Scientist: The target is the cyclic-phosphate processing Receiver domain-containing protein from Planctomycetaceae.

Target sequence: MRIYVDDERRAPTGWQQVRRPQEAIEFLKIGAVRELSLGNDARGTGDEVLRWIQEAVSTCDFDPPVIVVHTVNPAARNRLTNGIRTIQLMTECCCGAD

Starting antibody Fv: VH: QVQLKQSGPGLVAPSQSLSITCTVSGFDFTEYGFSWVRQPPGKGLEWLGVIPPLGLQHYNSALKSRLTISKDNSKSQVFLKMNSLQSEDTARYYCASIAKYKNGMEYWGQGTSVTVSA VL: DVLMTQSPLSLPVSLGDQASISCRSSQSLVGSNGKKYLEWYLQKPGQSPKLLIYKGSNRFSGVPNRFSGSGSGTDFTLKISRVEAEDLGVYYCFQTAEDPETFGGGTKLEIK

Colleague: All the structures and binding effects here are computed predictions, with nothing measured at the bench.

Scientist: Numbering runs sequentially along each chain, with H: and L: marking the heavy and light chains and target residues unprefixed. The first variant changes H:tyrosine 101 to lysine and L:serine 28 to glycine. The tyrosine shares a backbone hydrogen bond with Lys29 and rests against Lys29, Trp52, Asp61 and Phe62, while the serine grazes Arg34. What happens?

Colleague: It ranks far lower than the start, which remains the current lead. No reliable binding arrangement emerges. Losing the aromatic ring beside Trp52 and Phe62 is a plausible cause, though the two edits cannot be separated.

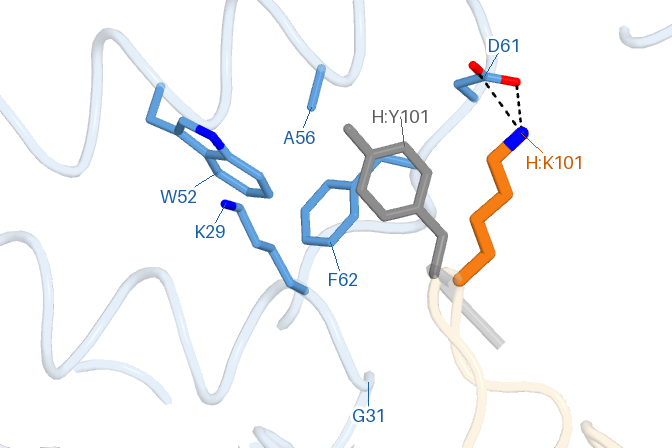
H:tyrosine 101 to lysine is shown near Lys29, Trp52, Asp61 and Phe62, with the old side chain gray, the new one orange and target residues blue. The close-ups each come from a single predicted structure, whose polar contacts are dashed; the text follows the consensus of the predictions, so the two can differ.

Scientist: What about L:lysine 35 to asparagine? The lysine lies against Asp63 and hydrogen-bonds to its backbone.

Colleague: That is predicted to improve binding greatly, and it becomes the current lead. L:Asn35 bonds to the backbone of Pro64 instead, and H:Asn103 gains a backbone-to-backbone hydrogen bond with Ile30. A short, neutral amide may fit this target loop better, letting the heavy chain settle too.

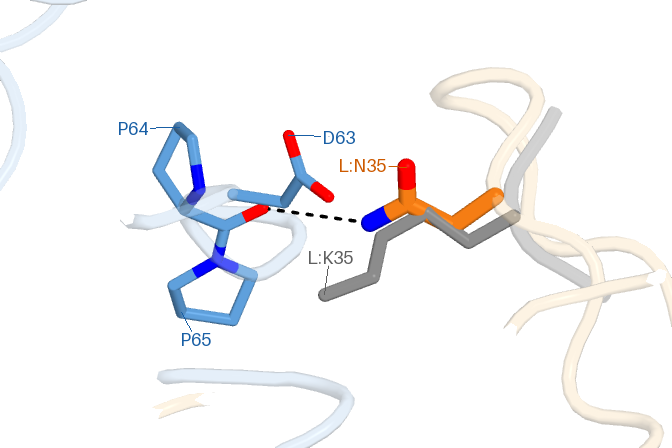
L:lysine 35 to asparagine is shown with Asp63, Pro64 and Pro65.

Scientist: Next come H:lysine 100 to aspartate and L:tyrosine 37 to tryptophan. The lysine brushes Lys29, and the tyrosine leans on Arg34.

Colleague: The calculation strongly disfavors the pair, so neither is kept. It finds no trustworthy placement for the antibody, leaving no contacts to show whether the charge reversal, the larger ring or their combination is responsible.

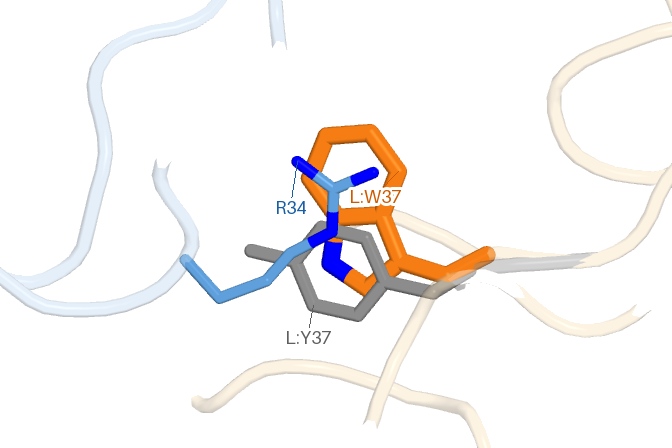
L:tyrosine 37 to tryptophan appears beside Arg34.

Scientist: How about H:leucine 54 to alanine with H:histidine 58 to asparagine? The leucine touches Glu26 and bonds to it through its own backbone, and the histidine sits against Met1 and Phe27.

Colleague: This variant ranks higher and becomes the current lead. Both smaller residues keep those contacts. H:Pro53 now meets Ile30, while H:Gly55 loses its backbone hydrogen bond to Glu26. Less bulk may help CDR-H2 sit against the target helix, but neither edit can be credited alone.

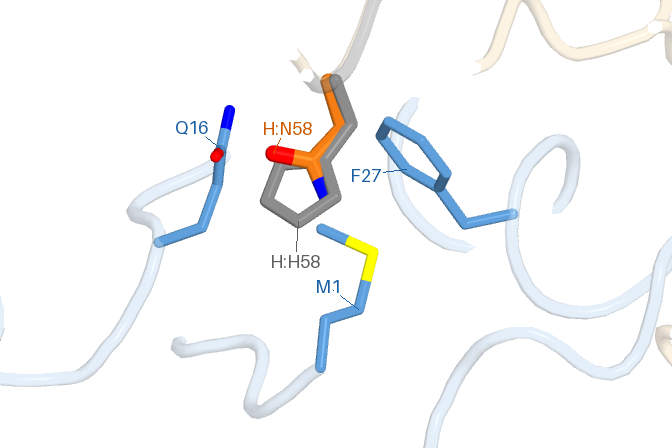
H:histidine 58 to asparagine is shown with Met1, Gln16 and Phe27.

Scientist: Now take H:proline 52 to alanine and H:glycine 104 to alanine. The proline contacts Glu26 and Phe27, and the glycine has no lasting contact with the target.

Colleague: The pair is favored by the calculation, and both edits join the current lead. H:Ala52 keeps the same partners, H:Ala104 still has none, and H:Leu56 adds contact with Glu26. Removing a proline frees the backbone and replacing a glycine restricts it, so the benefit may come from the shape of either loop.

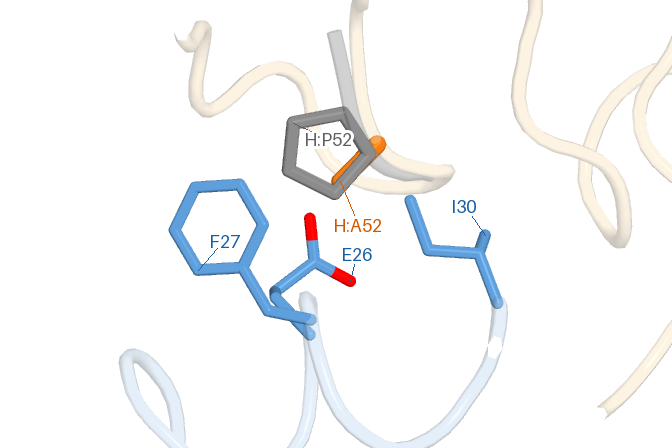
H:proline 52 to alanine appears with Glu26, Phe27 and Ile30.

Scientist: What follows from H:glutamine 57 to threonine and L:glycine 31 to aspartate? The old residues just skim Phe27 and Arg34, respectively.

Colleague: The ranking is about the same, and the current lead stays. H:Thr57 still skims Phe27, L:Asp31 rests on Val66, and L:Asn33 gains a hydrogen bond to the Pro65 backbone. H:Lys102 loses its salt bridge with Asp61, which may offset those gains.

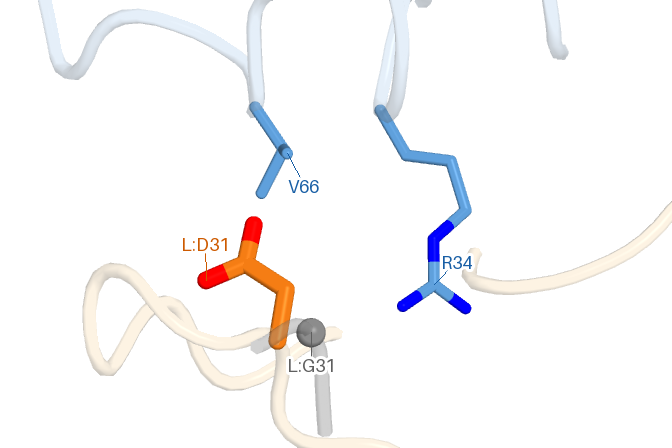
L:glycine 31 to aspartate is shown with Arg34 and Val66.

Scientist: And H:leucine 56 to proline with L:tyrosine 37 to phenylalanine? The leucine lies across Glu23, Glu26 and Phe27, and the tyrosine against Arg34.

Colleague: Predicted binding hardly changes, so neither is adopted. Both replacements retain their partners, and H:Pro53 also reaches Glu26. This suggests that the tyrosine hydroxyl is dispensable and that a compact proline can cover the same patch as leucine.

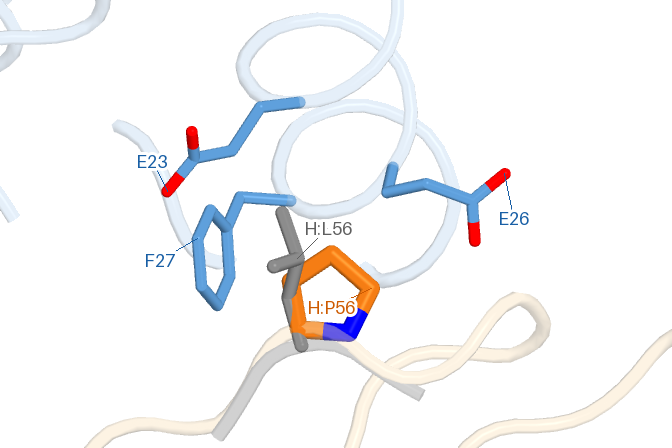
H:leucine 56 to proline appears with Glu23, Glu26 and Phe27.

Scientist: Another variant has L:asparagine 35 to proline and L:aspartate 99 to alanine. The asparagine bonds to the Pro64 backbone, while the aspartate only grazes Met1.

Colleague: It is predicted to impair binding and is set aside. Neither new residue holds a steady target contact, and the H:Lys102 salt bridge to Asp61 disappears. Proline cannot donate a hydrogen bond and may distort CDR-L1, although the alanine could contribute too.

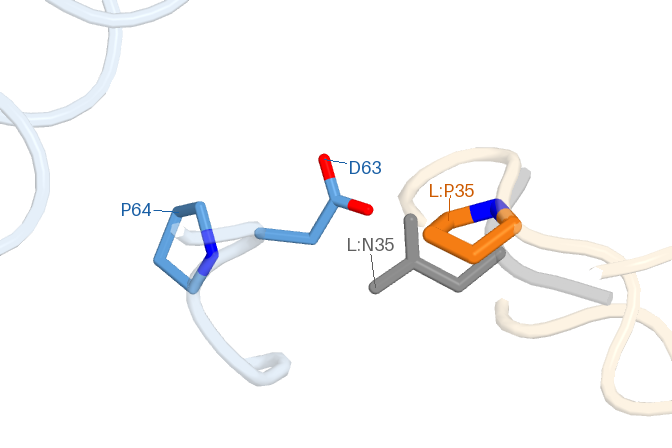
L:asparagine 35 to proline is shown with Asp63 and Pro64.

Scientist: Suppose H:glutamine 57 to threonine comes with L:serine 32 to arginine. The glutamine lightly touches Phe27, as the serine does Val66.

Colleague: That ranks about level with the current lead, which stands. H:Thr57 remains marginal, L:Arg32 lies against Val66, H:Pro53 meets Glu26, and H:Lys102 bonds to the Asp61 backbone. The added contacts do not explain the flat result.

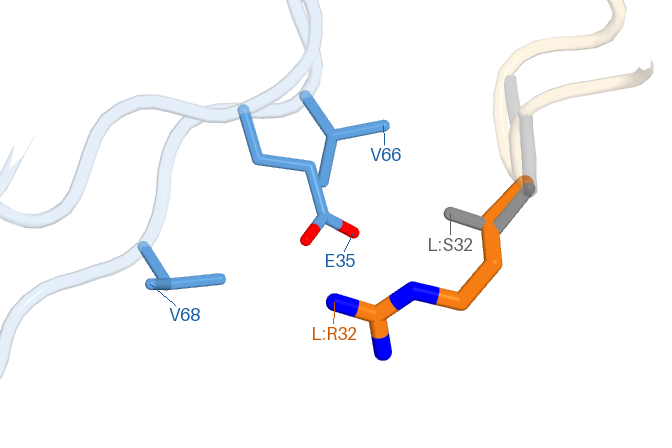
L:serine 32 to arginine appears with Glu35, Val66 and Val68.

Scientist: What does H:alanine 99 to leucine do alone? The alanine scarcely reaches Ile30.

Colleague: The calculation has no clear preference, so alanine stays. Leucine makes equally little contact, suggesting that its bulk misses the target. H:Lys102 gains packing and a hydrogen bond at Asp61, plus a salt bridge with Asp63, without evident benefit.

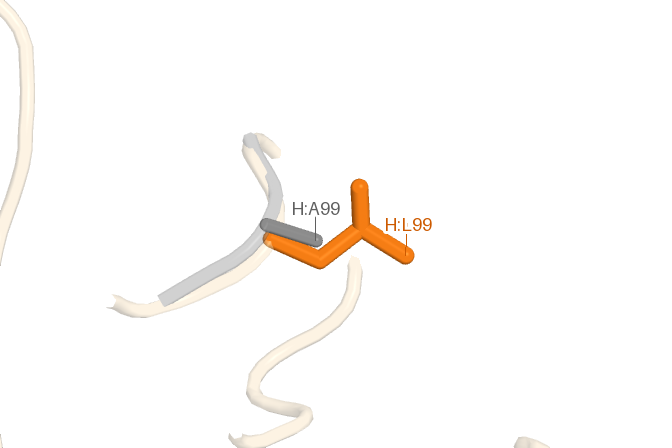
H:alanine 99 to leucine is shown with no target residue close enough to draw.

Scientist: Consider H:lysine 100 to aspartate with H:tyrosine 101 to phenylalanine. The lysine brushes Lys29, and the tyrosine has its backbone bond to Lys29 and contacts with Lys29, Trp52, Asp61 and Phe62.

Colleague: This one ranks lower and is dropped. H:Asp100 still brushes Lys29, and H:Phe101 keeps the tyrosine's contacts and adds Ala56. L:Thr96 gains hydrogen bonds to Arg34, but the links from H:Lys102 to Asp61, L:Asn35 to Pro64 and L:Ala97 to Arg34 are lost. A negative charge in CDR-H3 may suit the acidic target loop poorly, though the missing hydroxyl could also matter.

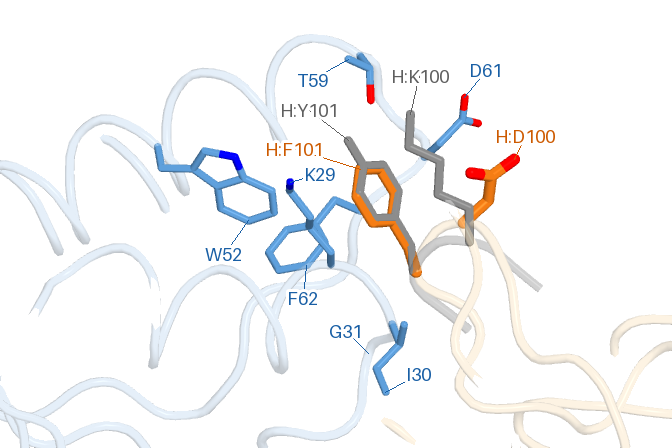
H:tyrosine 101 to phenylalanine and H:lysine 100 to aspartate appear with Lys29, Trp52, Asp61 and Phe62.

Scientist: How do H:alanine 99 to valine and L:serine 32 to isoleucine fare? The originals make glancing contact with Ile30 and Val66, respectively.

Colleague: Predicted binding is essentially unchanged, and neither is carried forward. H:Val99 hardly reaches Ile30, L:Ile32 sits against Val66, and H:Lys102 bonds to the Asp61 backbone. As with arginine, covering Val66 from this position seems to add little.

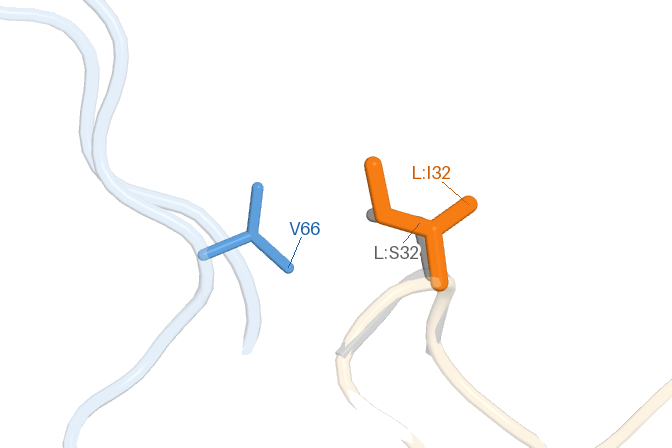
L:serine 32 to isoleucine is shown beside Val66.

Scientist: And L:leucine 29 to valine? The leucine has no persistent target contact.

Colleague: It ranks much the same, so leucine remains. Valine makes no steady contact either, and the loop probably tolerates a similar hydrophobic residue.

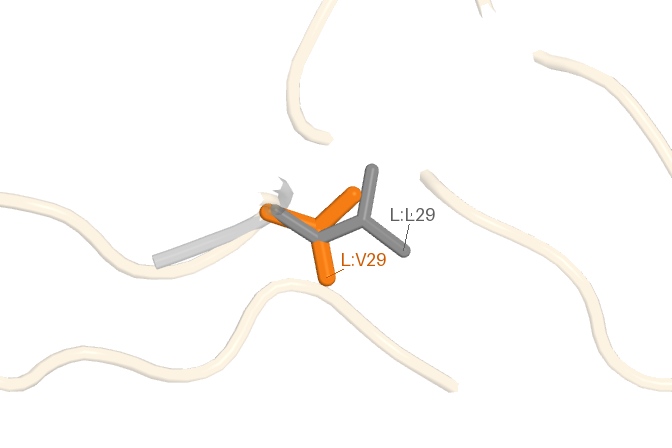
L:leucine 29 to valine appears with no target residue near enough to draw.

Scientist: What about H:lysine 102 to arginine with L:alanine 97 to valine? The lysine forms a salt bridge with Asp61, and the alanine's backbone bonds to Arg34.

Colleague: The variant is disfavored by the calculation, leaving the current lead in place. L:Val97 keeps the bond and adds packing against Arg34, but H:Arg102 loses the salt bridge and merely grazes Ile30. Positive charge may help only when it is well placed, though the valine cannot be ruled out as a cause.

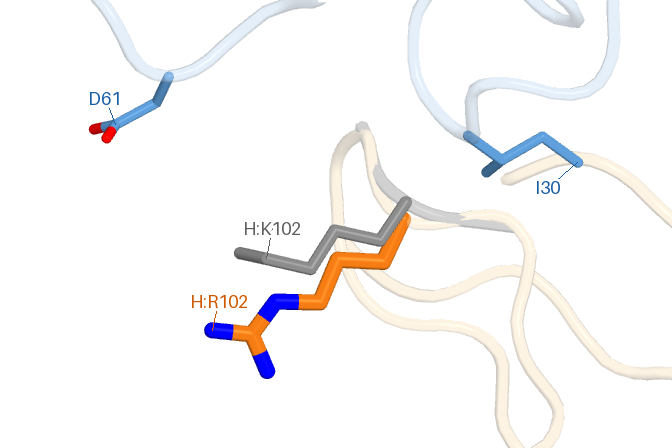
H:lysine 102 to arginine is shown with Ile30 and Asp61.

Scientist: What happens with L:tyrosine 37 to tryptophan by itself? The tyrosine rests on Arg34.

Colleague: It roughly ties with the current lead and is not kept. Tryptophan spreads over Ala32, Val33 and Arg34, while L:Asn35 loses its bond to Pro64, perhaps an even trade. That casts suspicion on H:Asp100 in their earlier pairing, although the surrounding design has since changed.

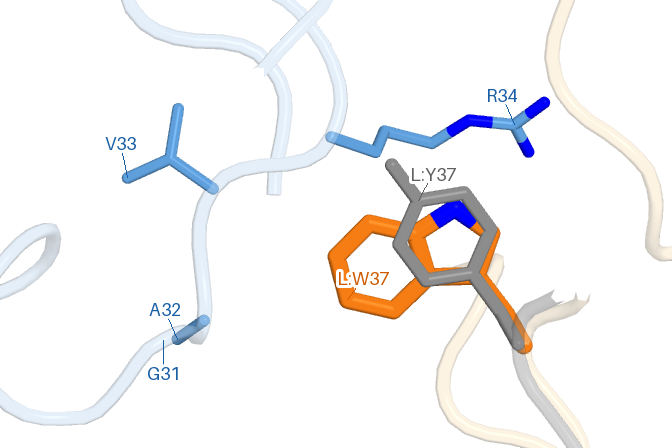
L:tyrosine 37 to tryptophan appears with Gly31, Ala32, Val33 and Arg34.

Scientist: Which design is best overall?

Colleague: The one combining L:lysine 35 to asparagine, H:leucine 54 to alanine, H:histidine 58 to asparagine, H:proline 52 to alanine and H:glycine 104 to alanine. It ranks far higher than the start, and its interface is predicted with confidence.

Final design: VH: QVQLKQSGPGLVAPSQSLSITCTVSGFDFTEYGFSWVRQPPGKGLEWLGVIAPAGLQNYNSALKSRLTISKDNSKSQVFLKMNSLQSEDTARYYCASIAKYKNAMEYWGQGTSVTVSA VL: DVLMTQSPLSLPVSLGDQASISCRSSQSLVGSNGNKYLEWYLQKPGQSPKLLIYKGSNRFSGVPNRFSGSGSGTDFTLKISRVEAEDLGVYYCFQTAEDPETFGGGTKLEIK

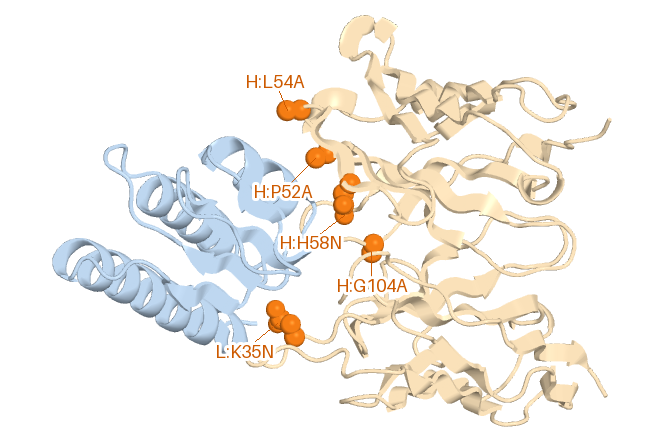
The final complex shows the target in pale blue, the binder in pale orange and side chains that differ from the start as orange spheres.

Scientist: So what does this target want from a binder?

Colleague: The predictions most clearly favor a short hydrogen-bond donor, L:Asn35, facing the Pro64 backbone. They also favor compact residues at H:52, H:54 and H:58 around Glu26, Phe27 and Met1, though that evidence comes from paired edits. The modelled interface places an aromatic H:Tyr101 against Trp52 and Phe62 and a hydrophobic H:Ile98 against Ile30, with CDR-H3 backbone bonds to Lys29 and Ile30. An aromatic ring at L:37 covers Arg34. Opposite charges pair H:Lys102 with Asp61, L:Lys55 with Asp63, and L:Glu98 with Arg2 and Arg34.

The disfavored pairs suggest avoiding proline at L:35, aspartate at H:100, lysine at H:101 and arginine at H:102, and being cautious even with phenylalanine at H:101. Extra bulk at H:99 or L:32 brings no clear predicted gain. Overall, the predictions favor loops that fit closely while preserving backbone hydrogen bonds and well-placed charges.